# Mutating a minibinder against a Pleurotus DUF6593 domain-containing protein

Target sequence: MYTNNPYAHAGWPNANQNAVNISGNAPPSVFGALPFSGPSSRAAVLAFTFVNFTPNIMNCIVTGPDGKPYYRISTDNPAGGFTTIQGVTSQSVALIEWRTVPMIEIHGLVARQPISQWIALSPQKDRRFMVIKGETYVWVPGADIISLYSVTNASTLLARITKHTAVQLEISTNSIHAGLLDACVAATMLLLCGQPLD

Starting binder, 79 residues: DEERRSIKIAARILLLAFGSDKKIEKLRREVANASYEEFLEIMKEYGLLDFAKKIFGKKADRMLRSLYRYLREEARRRR

Structure prediction before any mutation:
Amino acid sequence: MYTNNPYAHAGWPNANQNAVNISGNAPPSVFGALPFSGPSSRAAVLAFTFVNFTPNIMNCIVTGPDGKPYYRISTDNPAGGFTTIQGVTSQSVALIEWRTVPMIEIHGLVARQPISQWIALSPQKDRRFMVIKGETYVWVPGADIISLYSVTNASTLLARITKHTAVQLEISTNSIHAGLLDACVAATMLLLCGQPLD
Amino acid sequence: DEERRSIKIAARILLLAFGSDKKIEKLRREVANASYEEFLEIMKEYGLLDFAKKIFGKKADRMLRSLYRYLREEARRRR
């Protein structure tokens, strides 16, 4: 929990200083200076819940809207080991290497690279930019949610992470069809795990 | 047109990384009469030069020129 990761909850160390877009459901205010999308609520969303922490999000099960397991997140040694994310047939979805420069690979989506490059912290340290197949997305922390927006589709809310009674990733069906689910599951773990990402 | 769209997307990424509407409005004023060299110094001071290099790699210079052009056009239009 106590970490250099600015998204370790509920520690947004820079959020209070620069958080003029406080709601977390609203798009970043820069989209108001550019062509702007409408409200945050759009298409149907599906909730994926992180459960069975043993002892934390780096070792857990991700259940789908139907309550069935979709992912298993496993870590043997967070200080120099590996975290794996496996799908329903135990196939490898993502591999995180906890080296001095932490690395991530997501099968079919993200070639092995530094986490700090894949989900890059902004200069203001108040948001992170996620790059997938040449498309750029932004994770924006709020008071008790972290929201994902598309840069290319003018502030469309694609997903959000909440920590009410459980950690949930709510993701639009359009985003799932676009192939973002695996990346959003990996990002949820990384943003909440408390390990240094930079 | 693909290049033009890509340039607009790059400008959006950099502005989004930069911050709030207040900060962007200040940036517009600072860039309104700036040379490109002066713009790059402003970007360096805000940390956006290094960020652009991280995100865009070899394309960073092109993307920064796109942001410069966008901000100059916005400054003229909004005056």
């Amino acid at each position: 929990m106590y970490t250099n990761n600015p998204y370790a909850h509920a520690g947004w160390p820079n959020a209070n200083q620069n958080a003029v877009n406080i709601s977390g459901n609203a798009p970043p205010s820069v989209f108001g200076a550019l062509p702007f999308s409408g409200p945050s609520s759009r298409a149907a969303v599906l909730a994926f819940t992180f459960v069975n922490f043993t002892p934390n999000i780096m070792n857990c099960i991700v259940t789908g809207p139907d309550g069935k397991p979709y992912y298993r997140i496993s870590t043997d040694n967070p200080a120099g080991g590996f975290t794996t994310i496996q799908g329903v047939t135990s196939q490898s979805v993502a591999l995180i290497e906890w080296r001095t420069v932490p690395m991530i690979e997501i099968h079919g989506l993200v070639a092995r690279q530094p986490i700090s490059q894949w989900i890059a912290l902004s200069p203001q340290k108040d948001r992170r930019f996620m790059v997938i197949k040449g498309e750029t997305y932004v994770w924006v922390p709020g008071a008790d949610i972290i929201s994902l927006y598309s840069v290319t589709n003018a502030s469309t809310l694609l997903a959000r992470i909440t920590k009410h009674t459980a950690v949930q990733l709510e993701i639009s069906t359009n985003s799932i069809h676009a192939g973002l689910l695996d990346a959003c599951v990996a990002a949820t773990m990384l943003l909440l795990c408390g390990q240094p990402l930079d | 047109d693909e290049e033009r769209r890509s340039i607009k997307i790059a400008a959006r990424i950099l502005l989004l990384a930069f911050g709030s509407d207040k900060k962007i409005e200040k940036l517009r004023r600072e860039v309104a009469n700036a040379s490109y060299e002066e713009f790059l110094e402003i970007m360096k001071e805000y940390g956006l030069l290094d960020f652009a290099k991280k995100i865009f790699g070899k394309k960073a210079d092109r993307m920064l020129r796109s942001l410069y052009r966008y901000l100059r056009e916005e400054a003229r239009r909004r005056r």

The site on this Pleurotus DUF6593 domain-containing protein combined a loop around Val30 and Phe31, strand residues Arg127, Phe129 and Thr136, and loops carrying Pro123, Gln124, Val151 and Thr152. The helical starting binder met it through helices 1, 2, 4 and 5. All structures and binding effects here were computational predictions, not experimental measurements.

## Candidate 1: D21S+R28L+K54Q

Binder Asp21 lay against target Ser29 and hydrogen-bonded to the Val30 backbone. Binder Arg28 grazed target Ala33, and binder Lys54 grazed target Ser116 and Ala120.

Predicted binding was weaker, so the starting design remained the running best. The complex could not be placed reliably, leaving the cause open, though Asp21 had the most contact to lose.

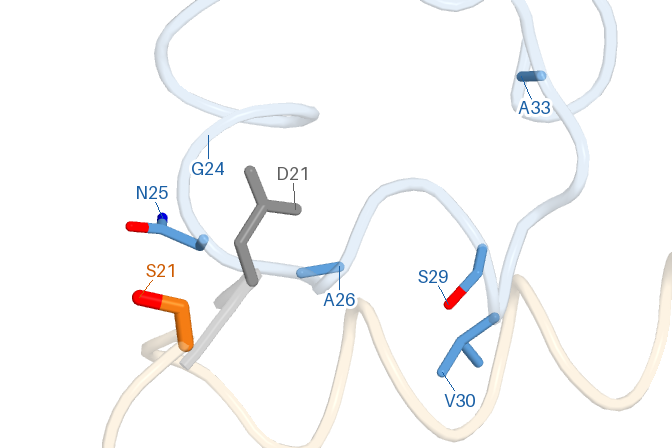
D21S near target Ser29 and Val30, with the old side chain gray, the new one orange and target residues blue. The close-ups each come from a single predicted structure, whose polar contacts are dashed; only those that persist from model to model count as bonds in the text.

## Candidate 2: R28L+L49Y+I55M

Binder Arg28 and Ile55 only skimmed target Ala33 and Ala120, respectively, while binder Leu49 had no consistent contact.

This candidate scored above the start and became the running best. Met55 packed against target Phe129, Leu28 brushed target Val30 and Phe31, and Tyr49 stayed off the interface. Target Phe31 gained binder Leu15, Ile24 and Tyr70 as partners while losing Leu16. Methionine's longer, flexible chain may have helped it reach the aromatic ring, but its contribution was not isolated.

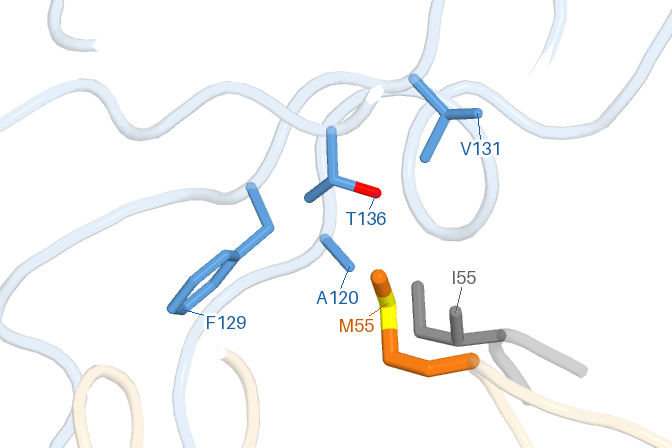
I55M beside target Ala120, Phe129 and Val131.

## Candidate 3: F18L+G19F+E74D

Binder Phe18 lightly touched target Gln124, the loop residue Gly19 had no regular partner, and binder Glu74 rested on target Phe31.

The set was predicted to diminish binding greatly and was dropped. No trustworthy pose emerged. Glycine permits backbone angles that phenylalanine disfavors, so loop strain was one possible cause.

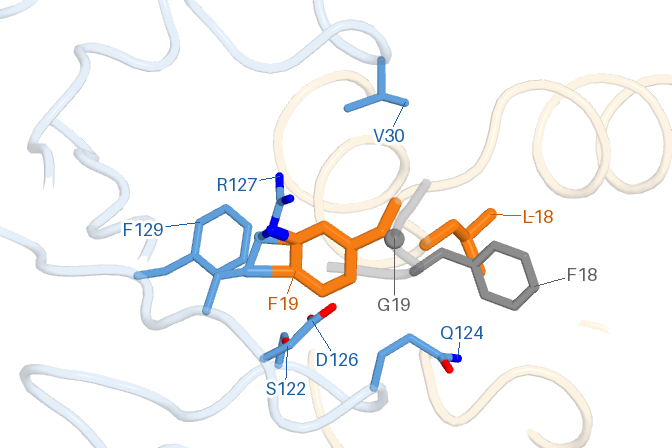
G19F and F18L near target Gln124, Asp126 and Arg127.

## Candidate 4: D21E+I24Y+M55I

In the running best, binder Asp21 sat against target Pro28, Ile24 against target Val30 and Phe31, and Met55 against target Phe129.

The result was a far poorer predicted binder. Neither Glu21 nor Tyr24 held a contact, Ile55 merely grazed target Phe129 and Val131, and binder Tyr70 left target Phe31. Losing nonpolar packing on both the loop and the strand probably contributed.

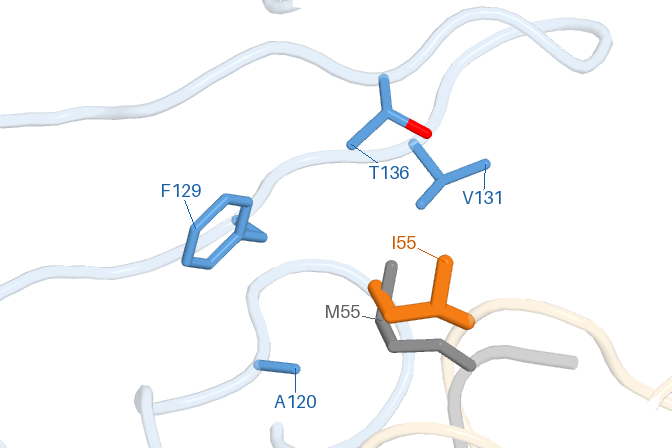
M55I beside target Phe129 and Val131.

## Candidate 5: I24L+L48V

Binder Ile24 covered target Val30 and Phe31, and binder Leu48 leaned on target Pro123.

The pair was computed to be unfavorable. Leu24 kept the same partners, but Val48 scarcely reached the proline, suggesting that valine was too short. New contacts elsewhere did not compensate: binder Ala17 met target Pro123, and binder Gly19 and Tyr46 made backbone hydrogen bonds to target Arg127 and Gln124, respectively.

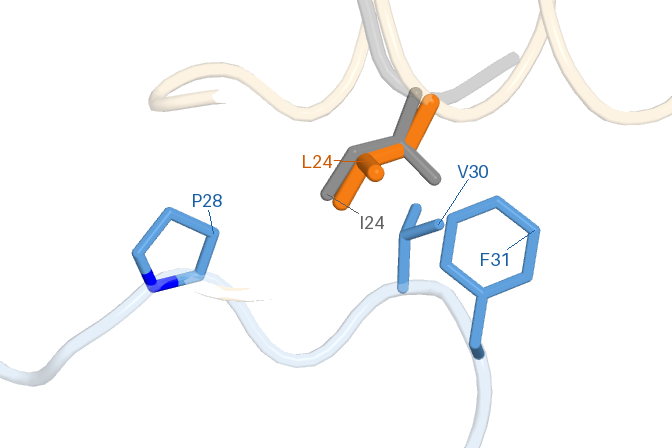
I24L beside target Pro28, Val30 and Phe31.

## Candidate 6: L16E+D21L

Binder Leu16 nestled among target Pro27, Phe129 and Val151, with a backbone hydrogen bond to Arg127. Binder Asp21 contacted target Pro28.

Predicted binding was much weaker. Glu16 formed a salt bridge with target Arg127 and a hydrogen bond to Ser29, but of its nonpolar partners retained only Phe129. Leu21 just grazed target Val30, and target Phe31 exchanged binder Ile24 for Arg12. The new polar bonds probably could not repay the cost of putting a charge in a hydrophobic patch.

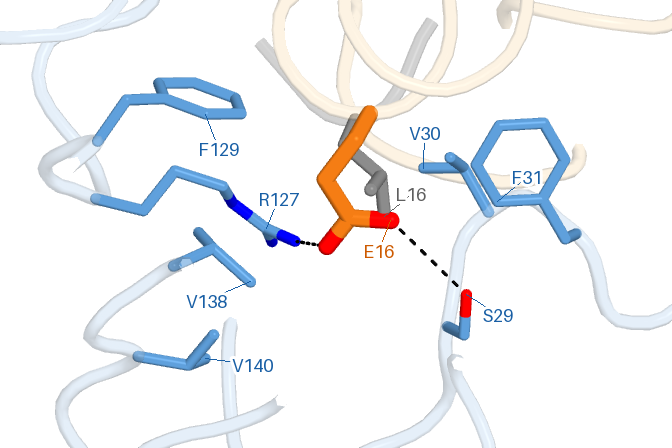
L16E near target Ser29, Arg127 and Phe129.

## Candidate 7: A17T+K23F

Binder Ala17 packed directly on target Phe129, while binder Lys23 had only glancing contact with target Gln124.

This candidate scored far below the running best and gave no dependable pose. Threonine's branched, polar side chain may have crowded a space suited to a methyl group, although the mutations were not separated.

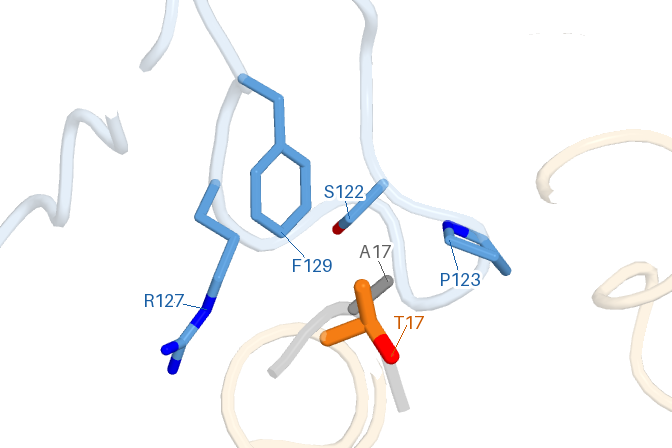
A17T near target Pro123 and Phe129.

## Candidate 8: D21W+L48Y

Both original binder residues lay on target prolines, Asp21 on Pro28 and Leu48 on Pro123.

The combination was computed to be strongly unfavorable. The pose shifted, with Trp21 spreading over target Ala26, Pro27, Pro28 and Phe31. Tyr48 kept target Pro123 and hydrogen-bonded to Gln124, which binder Lys23 also packed against. However, binder Arg12 lost its hydrogen bond to the target Val151 backbone, and binder Ile24 lost target Val30. The bulky tryptophan may have displaced the binder.

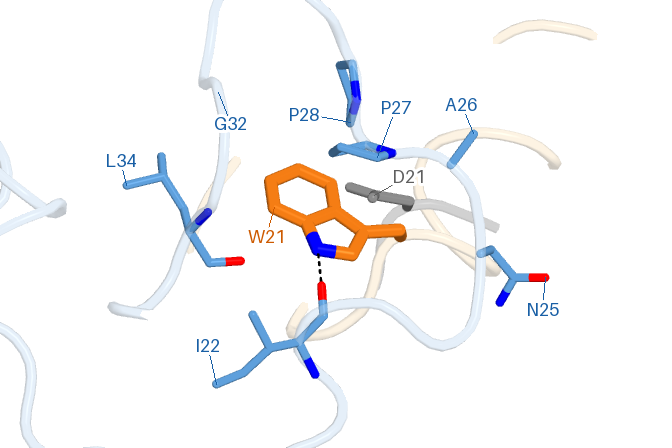
D21W beside target Ala26, Pro27 and Pro28.

## Candidate 9: I24M+E25A+F51G

Binder Ile24 contacted target Val30 and Phe31, Glu25 had no stable partner, and Phe51 spanned target Ser122, Pro123 and Phe129.

These mutations were predicted to diminish binding sharply, and the binder's placement was uncertain. Glycine at 51 removed an interface ring and could also have destabilized helix 4, making it a likely contributor.

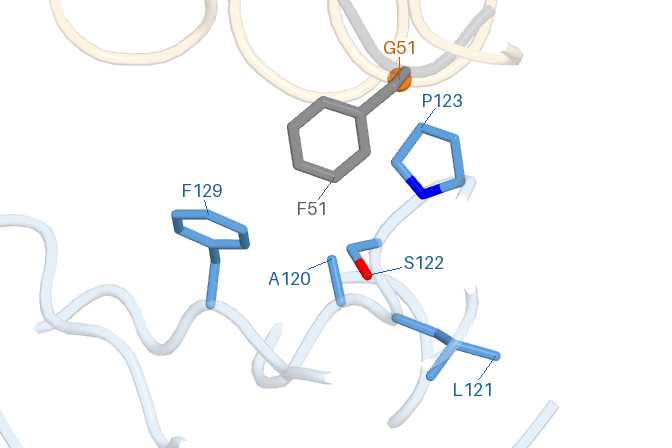
F51G near target Ser122, Pro123 and Phe129, with the variant laid onto the earlier design's pose.

## Candidate 10: K23F+L48Y

Binder Lys23 skimmed target Gln124, and binder Leu48 packed against neighboring Pro123.

Predicted binding was stronger, and this became the running best. Phe23 still only brushed target Gln124, whereas Tyr48 hydrogen-bonded to it while staying on Pro123. Binder Gly19 gained a backbone hydrogen bond to target Arg127. Tyrosine plausibly suited this spot by offering a ring to the proline and a polar group to the glutamine. Both mutations had appeared in losing candidates, which cast suspicion on their earlier companions, A17T and D21W.

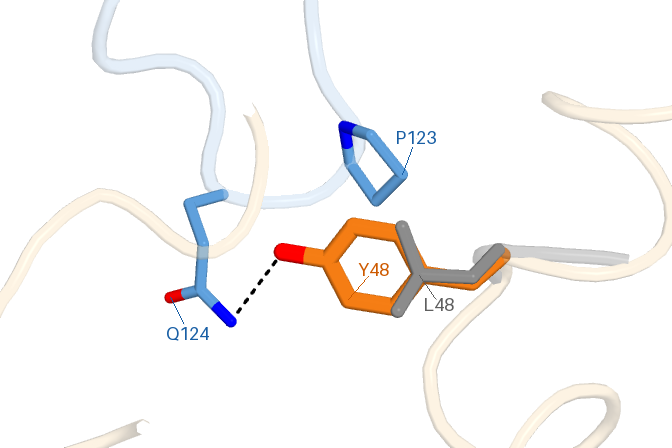
L48Y beside target Pro123 and Gln124.

## Candidate 11: L14F+F18M+D21E

Binder Leu14 had no lasting target contact, and Phe18 grazed target Gln124. Binder Asp21 now lay against target Ser29, hydrogen-bonding to its side chain and backbone.

This was a much poorer predicted binder, with no credible pose. The longer glutamate may have spoiled the fit to Ser29, or Phe14 may have disturbed the binder's own packing.

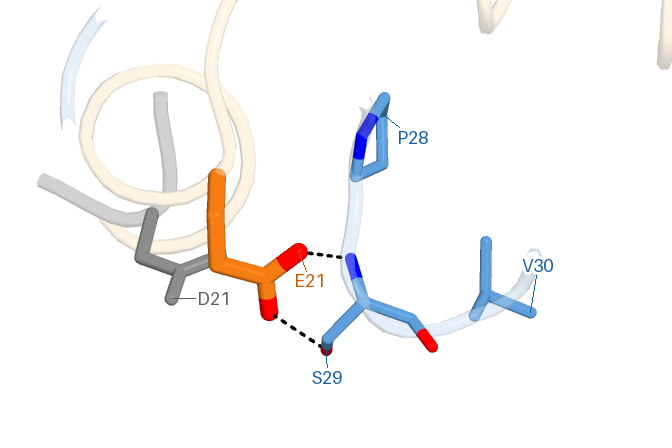
D21E near target Pro28, Ser29 and Val30.

## Candidate 12: I9E+K54R

Binder Ile9 rested on target Thr152, and binder Lys54 hydrogen-bonded to the backbone of target Ser116.

The pair scored well below the running best, by a large margin, and its pose was unresolved. Replacing a nonpolar contact with a charge at position 9 seemed the more disruptive change, since arginine preserved lysine's charge, but neither was tested alone.

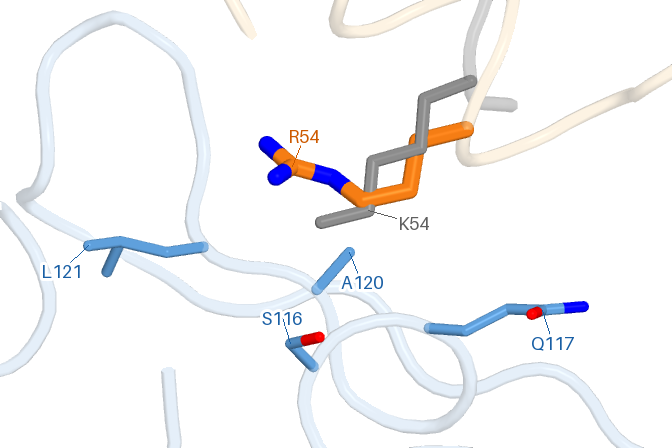
K54R near target Ser116 and Gln117.

## Candidate 13: R12H+L15Q+F51Y

Binder Arg12 lay along target Val151 and hydrogen-bonded to its backbone. Binder Leu15 contacted target Phe31, and binder Phe51 covered target Ser122, Pro123 and Phe129.

Predicted binding was far weaker, and no reliable arrangement was found. Histidine lacked arginine's reach, while the other mutations added polarity at packing positions; any could have contributed.

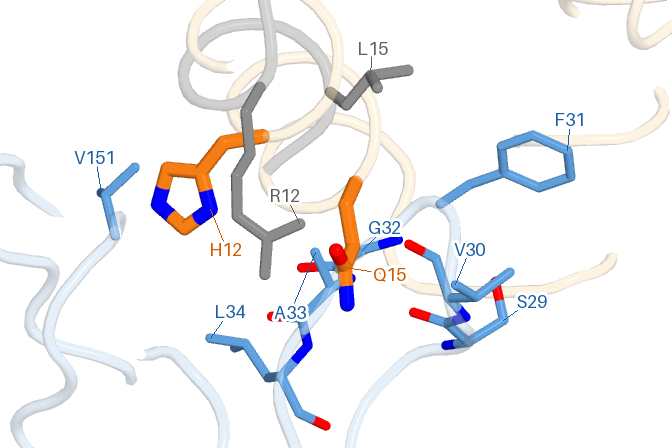
R12H and L15Q near target Phe31 and Val151, with the variant laid onto the earlier design's pose.

## Candidate 14: L15H+E74F+R78E

All three binder positions faced target Phe31: Leu15 and Glu74 packed on it, and Arg78 brushed it.

The set was computed to be highly unfavorable. None of the replacements maintained a target contact. The hydrogen bonds from binder Gly19 to target Arg127 and binder Tyr48 to target Gln124 also vanished. Binder Phe18 settled on target Gln124, and binder Phe51 on target Ala120 and Leu121, but this apparently did not offset releasing Phe31 and those bonds.

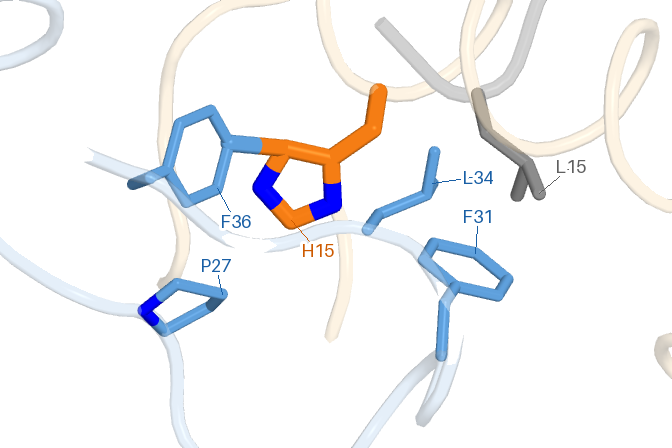
L15H near target Phe31 and Leu34, with the old binder laid onto the new pose.

## Candidate 15: F18M+S66A+Y70E

Binder Phe18 lightly touched target Gln124, Ser66 was off the interface, and Tyr70 packed on target Phe31.

The mutations were predicted to boost binding and were kept. Met18 still grazed target Gln124, while Ala66 and Glu70 had no consistent partners. The contacts did not explain the gain; alanine might have stabilized helix 5.

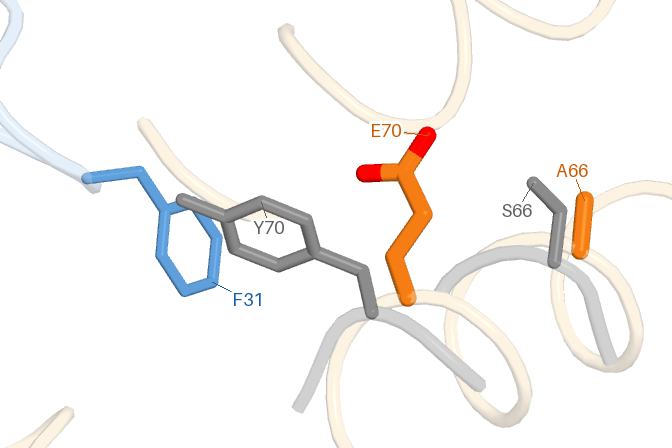
Y70E and S66A, with target Phe31.

## The final design and what the target favored

Candidate 15 was the overall best: DEERRSIKIAARILLLAMGSDKFIEKLLREVANASYEEFLEIMKEYGYYDFAKKMFGKKADRMLRALYRELREEARRRR

It carried F18M+K23F+R28L+L48Y+L49Y+I55M+S66A+Y70E and was a far better predicted binder than the start, with a confidently modelled interface.

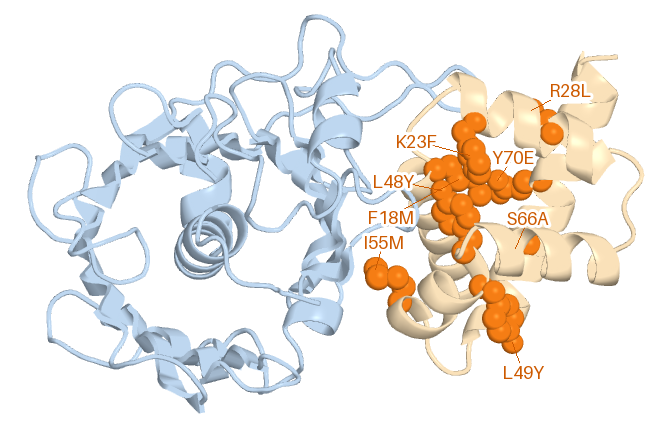
The final complex, with the target pale blue, the binder pale orange and side chains differing from the start as orange spheres.

The predictions favored nonpolar cover for target Phe129, supplied by binder Ile13, Leu16, a small Ala17, an aromatic Phe51 and a flexible Met55. On the target's Val30 and Phe31 loop, they favored aliphatic side chains at binder positions 15 and 24, with binder Leu71 and Glu74 also against Phe31. Binder Ile9 covered target Thr152.

The favored polar contacts joined binder Arg12 to the target Val151 backbone, the backbones of binder Leu16 and Gly19 to target Arg127, and binder Tyr48 to target Gln124, with its packing on Pro123 preserved. Binder Asp21 beside target Ser29 looked worth keeping, since every candidate replacing it scored lower.

Because mutations always came in groups, individual preferences remained inferences. The predictions argued against charged or polar replacements at binder positions 9, 15 and 16, extra bulk at 17, 19 and 21, shorter side chains at 48 and 55, and glycine at 51.